An exposed tryptophan, lying beside a phenylalanine on a set of β-strands, marks the site where this nanobody is modelled on its target, a C-type lysozyme inhibitor domain-containing protein from Enterobacterales. Both the structures and the binding outcomes judged from their interfaces are computed, not measured.

The target sequence is: MKKAIIATLAGFTLAGCSQFSHQTESPTEELHYQCGTLPLTITLDKPAQQVSMVLDGEQLKLKQIESASGTQYSDGHYTFWSKGNQAFVQRGENVIIDDCVQK

The starting nanobody is: QVQLAETGGGLVQPGGARTLSCAASESIINFPVMGWYRQAPGKPRELVAEIIGKRKKNYGDSLKGRFTISRDNAANTVNLQMNNLAPEDTALYYCNAIRIVGIDSYDYWGQGTQVTVSS

Here is the predicted structure of the unmutated complex.
Amino acid sequence: MKKAIIATLAGFTLAGCSQFSHQTESPTEELHYQCGTLPLTITLDKPAQQVSMVLDGEQLKLKQIESASGTQYSDGHYTFWSKGNQAFVQRGENVIIDDCVQK
Amino acid sequence: QVQLAETGGGLVQPGGARTLSCAASESIINFPVMGWYRQAPGKPRELVAEIIGKRKKNYGDSLKGRFTISRDNAANTVNLQMNNLAPEDTALYYCNAIRIVGIDSYDYWGQGTQVTVSS
Repeated sequence: MKKAIIATLAGFTLAGCSQFSHQTESPTEELHYQCGTLPLTITLDKPAQQVSMVLDGEQLKLKQIESASGTQYSDGHYTFWSKGNQAFVQRGENVIIDDCVQK
Repeated sequence: QVQLAETGGGLVQPGGARTLSCAASESIINFPVMGWYRQAPGKPRELVAEIIGKRKKNYGDSLKGRFTISRDNAANTVNLQMNNLAPEDTALYYCNAIRIVGIDSYDYWGQGTQVTVSS
């Protein structure tokens, strides 16, 4: 048995890190919006029925809820609402980020 | 008790124009989504036009270019300008408004206004 093959197998184990990279791929998806001059990045977790974003220095996690139109995510204070490639963000009843179009 | 009242319907000749107006019983600033739908006899209700937020507009398929939706915050109305009307545009036209409060979503409809295009 050739000793060089065993040493190459150790290097082949390092190449296995690329296969490990496949398994670290999250079920989350990044959605990128342009809201006038403001870029907004949303992390969508479909299995969790949740979106997250950073707003005013805080990480927000918003759960999907039933909506009469479009798709609505909220934590009771902030709401992310979308339909097609369009969206807005509310704080309470006020739209605070408007005219969002997915890039 | 939000109330929506549609006006501007009636009989119109083919190729004609109409402006529908929807008045709300409270400030339309409270409705981040407002729009117009229509229903012809024996057909499902369909989207005509909607405004999302301040300026983003969506139109039903094949209606873009003939119909224009606008908000008038000073008059507290949402208006639908309809041009080049045809008999297939004959329907009951409804105003719709959506209010969003955190985890709640409220859906309001007017009673509708009839637009009839003579054949």

Numbering runs sequentially along each chain and follows no antibody scheme. The aromatic pair is target W81 and F88, covered at the start by binder P32 and V33 from CDR1, I52 from CDR2 and I100 from CDR3. On one side, CDR2 meets the target's polar K83, Q86, D98 and D99. On the other, CDR3 makes backbone hydrogen bonds to target Q72, S74, T79 and Q90. Each design adds one mutation to the baseline, the best design so far.

The first design carries V33M in CDR1, and predicted binding is greatly reduced. Valine rests against both target W81 and F88, whereas methionine keeps W81 but trades F88 for S69. Binder E50 also stops packing against target K83, and two CDR3 backbone hydrogen bonds to target Q72 disappear. The longer side chain seems to shift how the neighbouring loops sit.

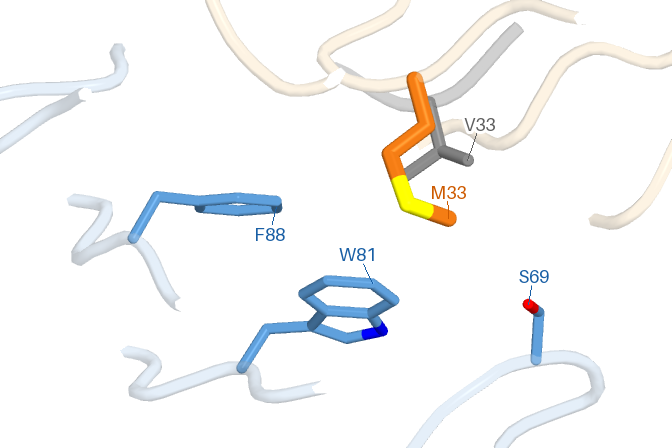
V33M, with the old side chain in gray, the new one in orange and target S69, W81 and F88 in blue. Throughout, dashed lines are the polar contacts of just the one model drawn; the description keeps to bonds found in a majority of the models.

I100K, in CDR3, is expected to hurt badly. The isoleucine lies among target T79, W81, F88 and Q90, with its backbone bonded to Q90. With lysine the nanobody cannot be placed reliably, so there are no new contacts to read. The cost of burying a charge against aromatic rings is one plausible cause.

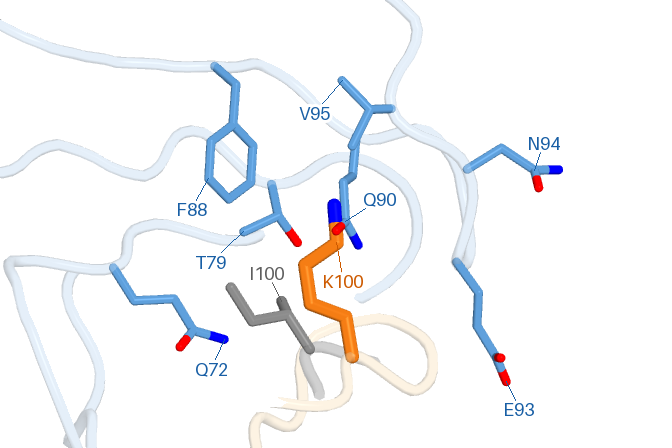
I100K, laid onto the baseline's pose, among target residues including T79, F88, Q90 and E93.

With P32F, predicted affinity is far lower. The CDR1 proline sits against target F88, and replacing it leaves the binding geometry uncertain. Two phenyl rings can pack well together, but here there may be room only for proline's small ring, which also restrains the loop.

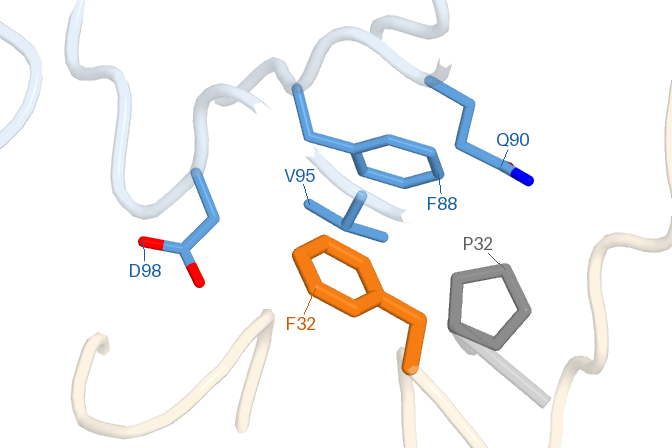
P32F beside target F88, Q90, V95 and D98.

The modelled interface deteriorates sharply with I100Y. Isoleucine's fit between target T79, Q90 and the aromatic pair gives way to a complex too uncertain to interpret. Tyrosine is longer, flatter and tipped with a hydroxyl, and probably suits this space poorly.

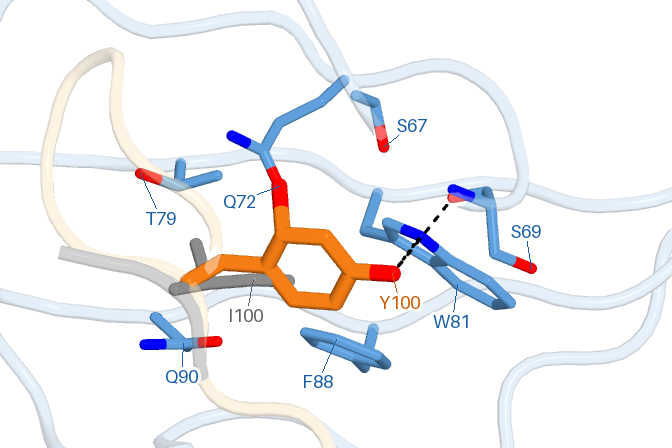
I100Y with nearby target residues, including Q72, T79, W81, F88 and Q90.

N58S, in CDR2, leaves predicted binding essentially unchanged. Asparagine forms a hydrogen bond to target Q86, which the shorter serine only grazes. That bond apparently contributes little, perhaps because water can satisfy the same groups. The baseline keeps N58.

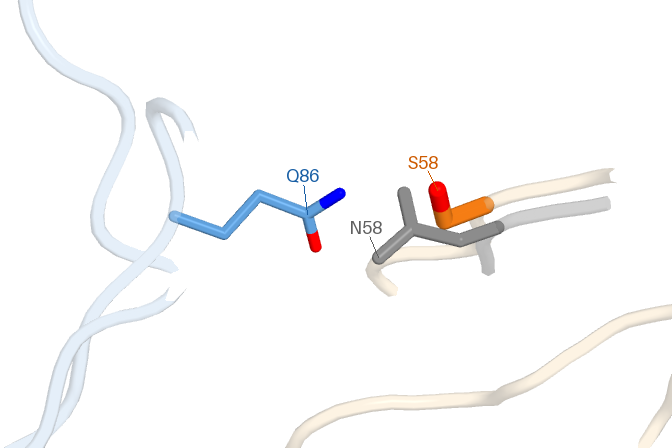
N58S next to target Q86.

V33I improves predicted binding and becomes the baseline. Isoleucine contacts target W81 and F88 just as valine does. Elsewhere, binder I98 picks up target A68, while binder K56 lets go of target Q86. Unlike methionine, isoleucine keeps valine's β-branch, so its extra carbon may fill space over the rings without unseating the loops.

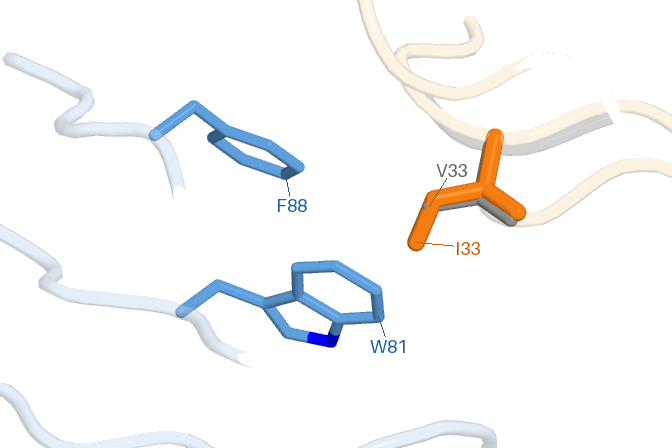
V33I against target W81 and F88.

On this background, I100V is predicted to be very harmful. Although only one carbon is removed from the side chain that touches target T79, W81, F88 and Q90, no dependable arrangement of the complex emerges. Hydrophobicity and branching appear insufficient here without isoleucine's reach.

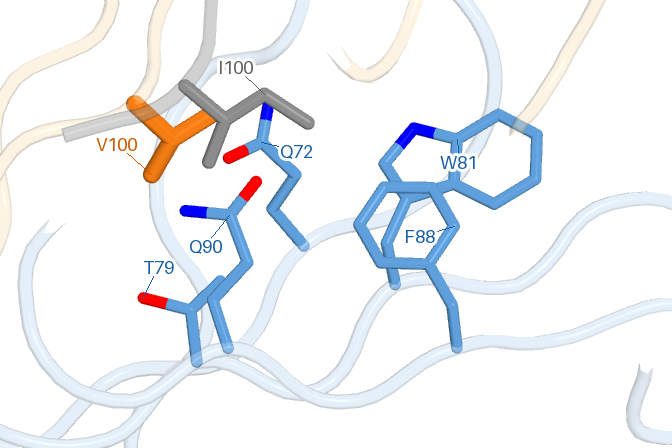
I100V among target Q72, T79, W81, F88 and Q90.

Predicted affinity is much lower for I98Y. This CDR3 isoleucine leans on the target loop at A68 and S69. Tyrosine keeps A68 and adds hydrogen bonds to target S67 and Q72, but binder G102 and D104 lose their backbone bonds to Q72, and binder I103 leaves target I65. The new bonds seem to come at the expense of the existing CDR3 network.

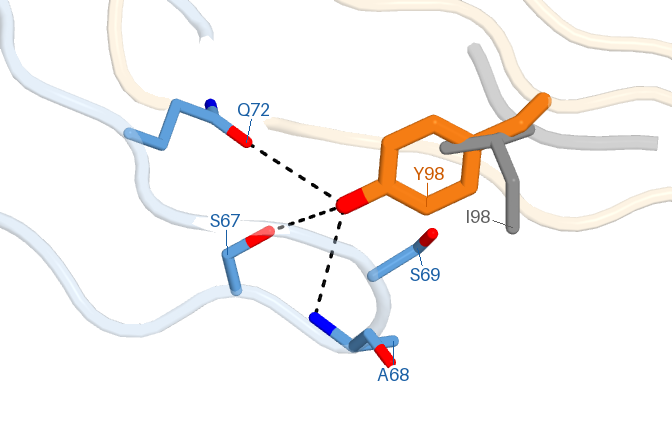
I98Y beside target S67, A68, S69 and Q72.

V101L, further along CDR3, reduces predicted binding. Both side chains lie against target E93, and the only other difference is an added contact between binder S105 and target S67. The contacts do not explain the loss, and valine stays.

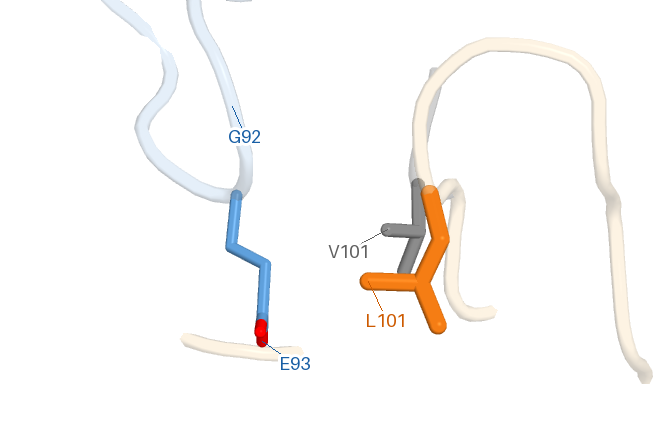
V101L near target G92 and E93.

Y106F is predicted to be harmless, with no real gain. This CDR3 tyrosine has no consistent partner on the target, and phenylalanine merely brushes target A68. The hydroxyl evidently does little for the interface, and the baseline remains as it is.

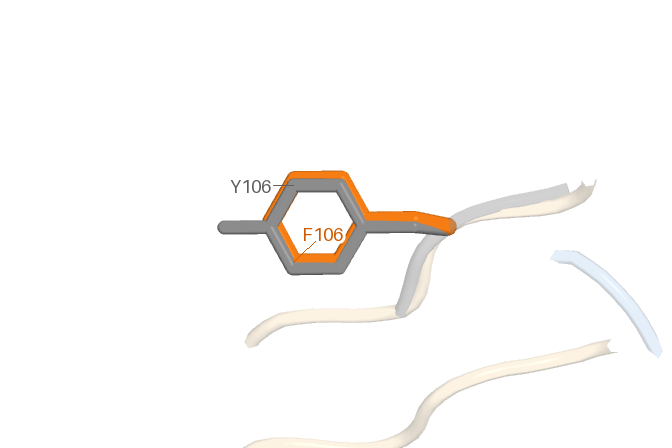
Y106F, with no target residue close enough to be drawn.

In CDR2, I52Y makes the modelled interface deteriorate severely. Isoleucine lies against target W81 and F88, while the tyrosine design has no trustworthy placement. As with phenylalanine at binder position 32, a large ring probably crowds a spot that a compact side chain already fills.

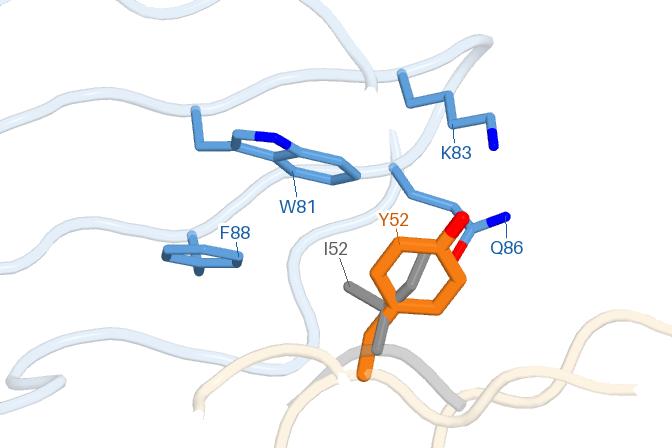
I52Y with target W81, K83, Q86 and F88.

I100T strongly reduces predicted binding. Threonine has roughly valine's shape, and likewise leaves the nanobody's position unresolved. It presumably gives up some of isoleucine's packing around target W81 and F88, while bringing a hydroxyl into largely nonpolar surroundings.

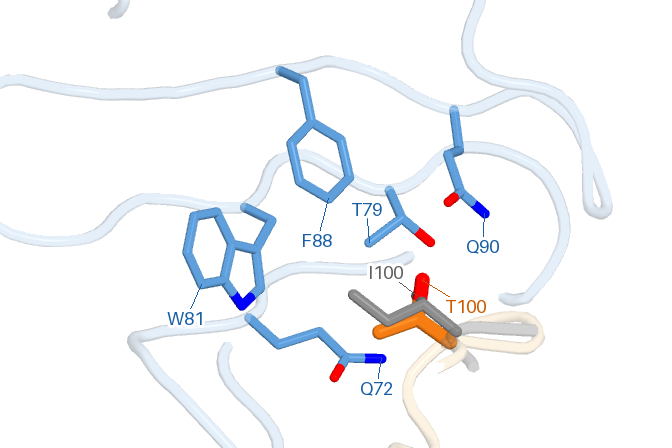
I100T, overlaid on the baseline's pose, with target Q72, T79, W81, F88 and Q90.

P32L is expected to hurt a great deal. In place of proline's contact with target F88, the prediction offers no settled complex. Since aliphatic and aromatic replacements both fare poorly, the likely requirement is proline's compactness, its hold on the CDR1 backbone, or both.

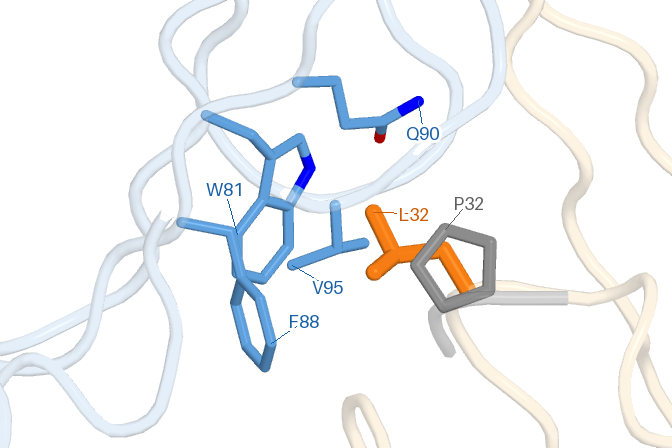
P32L near target W81, F88, Q90 and V95.

With I100F, predicted affinity is again far lower, though this time the contacts can be read. Phenylalanine retains target W81, F88 and Q90 but exchanges T79 for Q72. Binder G102 loses its backbone bonds to target Q72 and T79, and binder I98 comes off target S69. A new backbone bond from binder K54 to target D99 does not compensate. The ring appears to fit only by displacing part of CDR3.

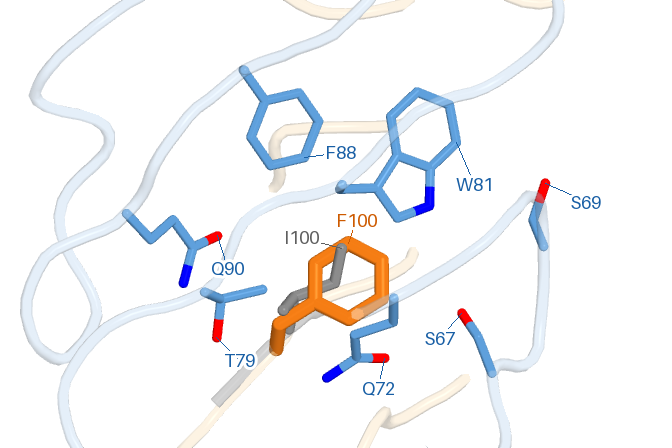
I100F among target residues including Q72, T79, W81, F88 and Q90.

K56R, in CDR2, is predicted to be helpful and joins V33I in the baseline. Lysine lies along target D99 and V101. Arginine keeps both contacts and adds a salt bridge to D99, although binder R55 loses its backbone bond to that aspartate. The longer reach and broad guanidinium group probably engage the carboxylate better, with no change in net charge.

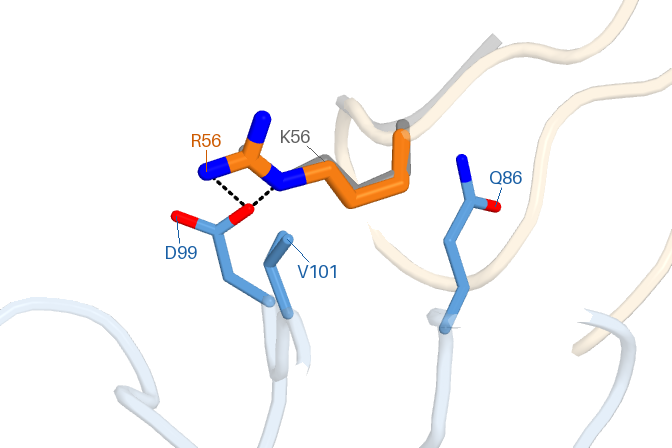
K56R beside target Q86, D99 and V101.

The modelled interface improves with G102P, which is also carried forward. This CDR3 glycine makes backbone hydrogen bonds to target Q72, S74 and T79. Proline keeps only the S74 bond, but its ring nestles against target G76, H77 and G92, and the backbone of binder V101 takes up Q72. Binder I100 shifts from target W81 and F88 to Q72, and binder I103 loses target I65. New packing and a stiffer loop plausibly outweigh these losses.

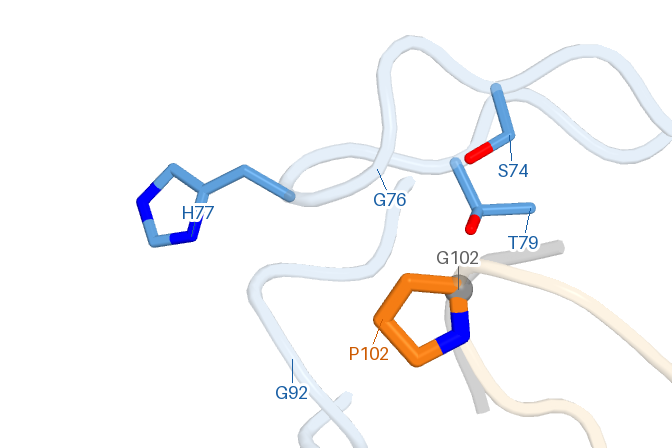
G102P with target S74, G76, H77, T79 and G92.

V101L, now next to the proline, leaves predicted affinity about level. Leucine preserves valine's backbone bond to target Q72 and its contact with target E93. Nearby, binder I100 trades target T79 for W81, and binder P102 loses target H77. The earlier penalty for this mutation seems to depend on the background, but leucine offers no advantage in either setting and is not kept.

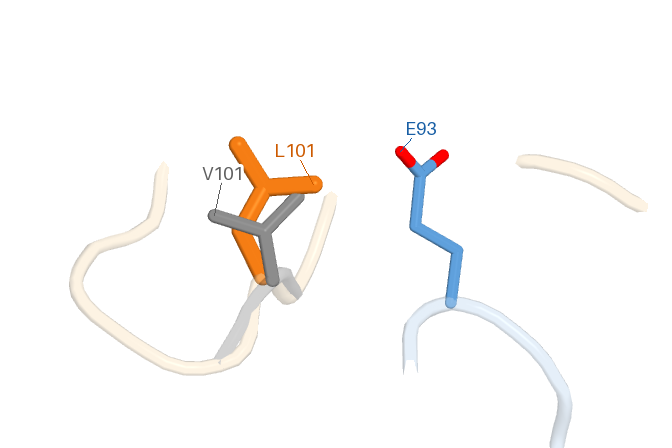
V101L against target E93.

Y106W is expected neither to help nor to hurt. Tryptophan, like the tyrosine in this baseline, only skims target A68. Binder I100 returns to target W81 and F88 at the expense of Q72 and T79, suggesting that it has more than one comparable way to sit. Tyrosine is retained.

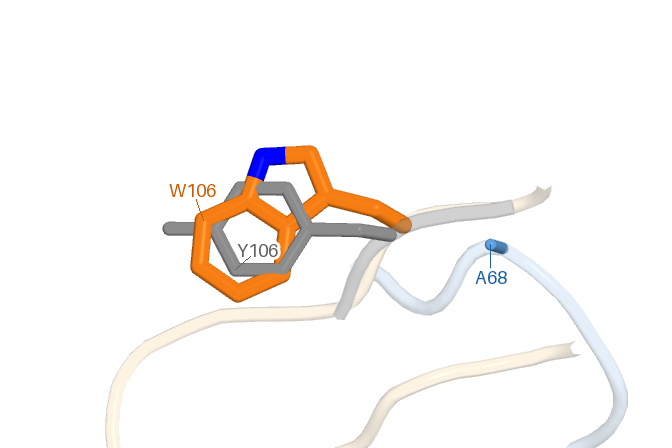
Y106W near target A68.

Predicted binding is about the same with R55Y, in CDR2. Tyrosine still rests on target D99 but cannot form arginine's salt bridge, and binder R56 gains a contact with target Q86. Because R56 also pairs with D99, a second positive charge there may be dispensable. The baseline keeps R55.

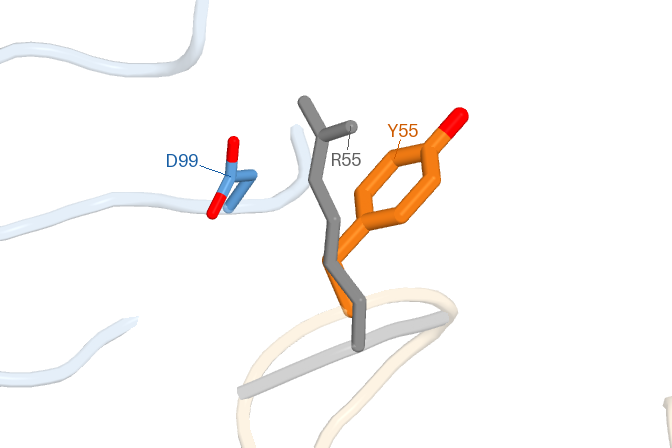
R55Y next to target D99.

The best design overall is V33I/K56R/G102P, with a confidently modelled interface and predicted binding greatly improved over the start.

Its sequence is: QVQLAETGGGLVQPGGARTLSCAASESIINFPIMGWYRQAPGKPRELVAEIIGKRRKNYGDSLKGRFTISRDNAANTVNLQMNNLAPEDTALYYCNAIRIVPIDSYDYWGQGTQVTVSS

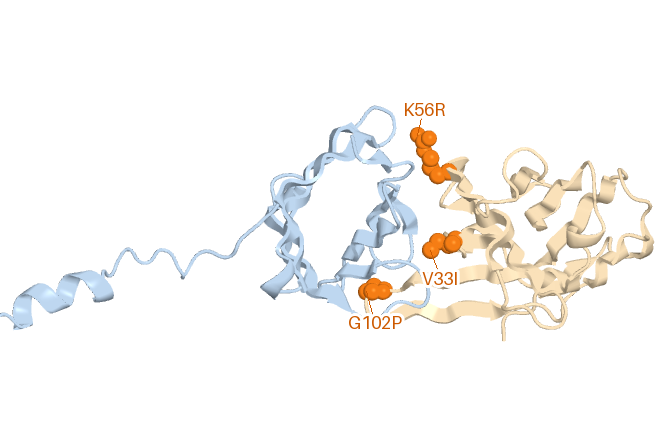
The final complex, with the target in pale blue, the binder in pale orange and the side chains of V33I/K56R/G102P as orange spheres.

Against this target, the predictions favor compact nonpolar side chains over W81 and F88: proline at binder position 32 and isoleucine at 33 and 52. They also favor isoleucine at binder position 100, which ends up against target Q72, T79 and Q90. Its smaller, polar, charged and aromatic replacements, all tried before G102P, are each predicted to be very harmful.

Around that core, the models prefer arginine at binder position 56 to pair with target D99, and proline at 102 to meet the target loops at G76, H77 and G92. The salt bridges from binder E50 to target K83 and from binder R99 to target E93 persist, though no mutation tests them. Binder positions 55, 58 and 106 tolerate the changes tried, while leucine at 101 is at best neutral. The main things to avoid are long or aromatic side chains over the target's aromatic pair, and added bulk at binder position 98 or 100 that disturbs the CDR3 backbone's hydrogen bonds to target Q72.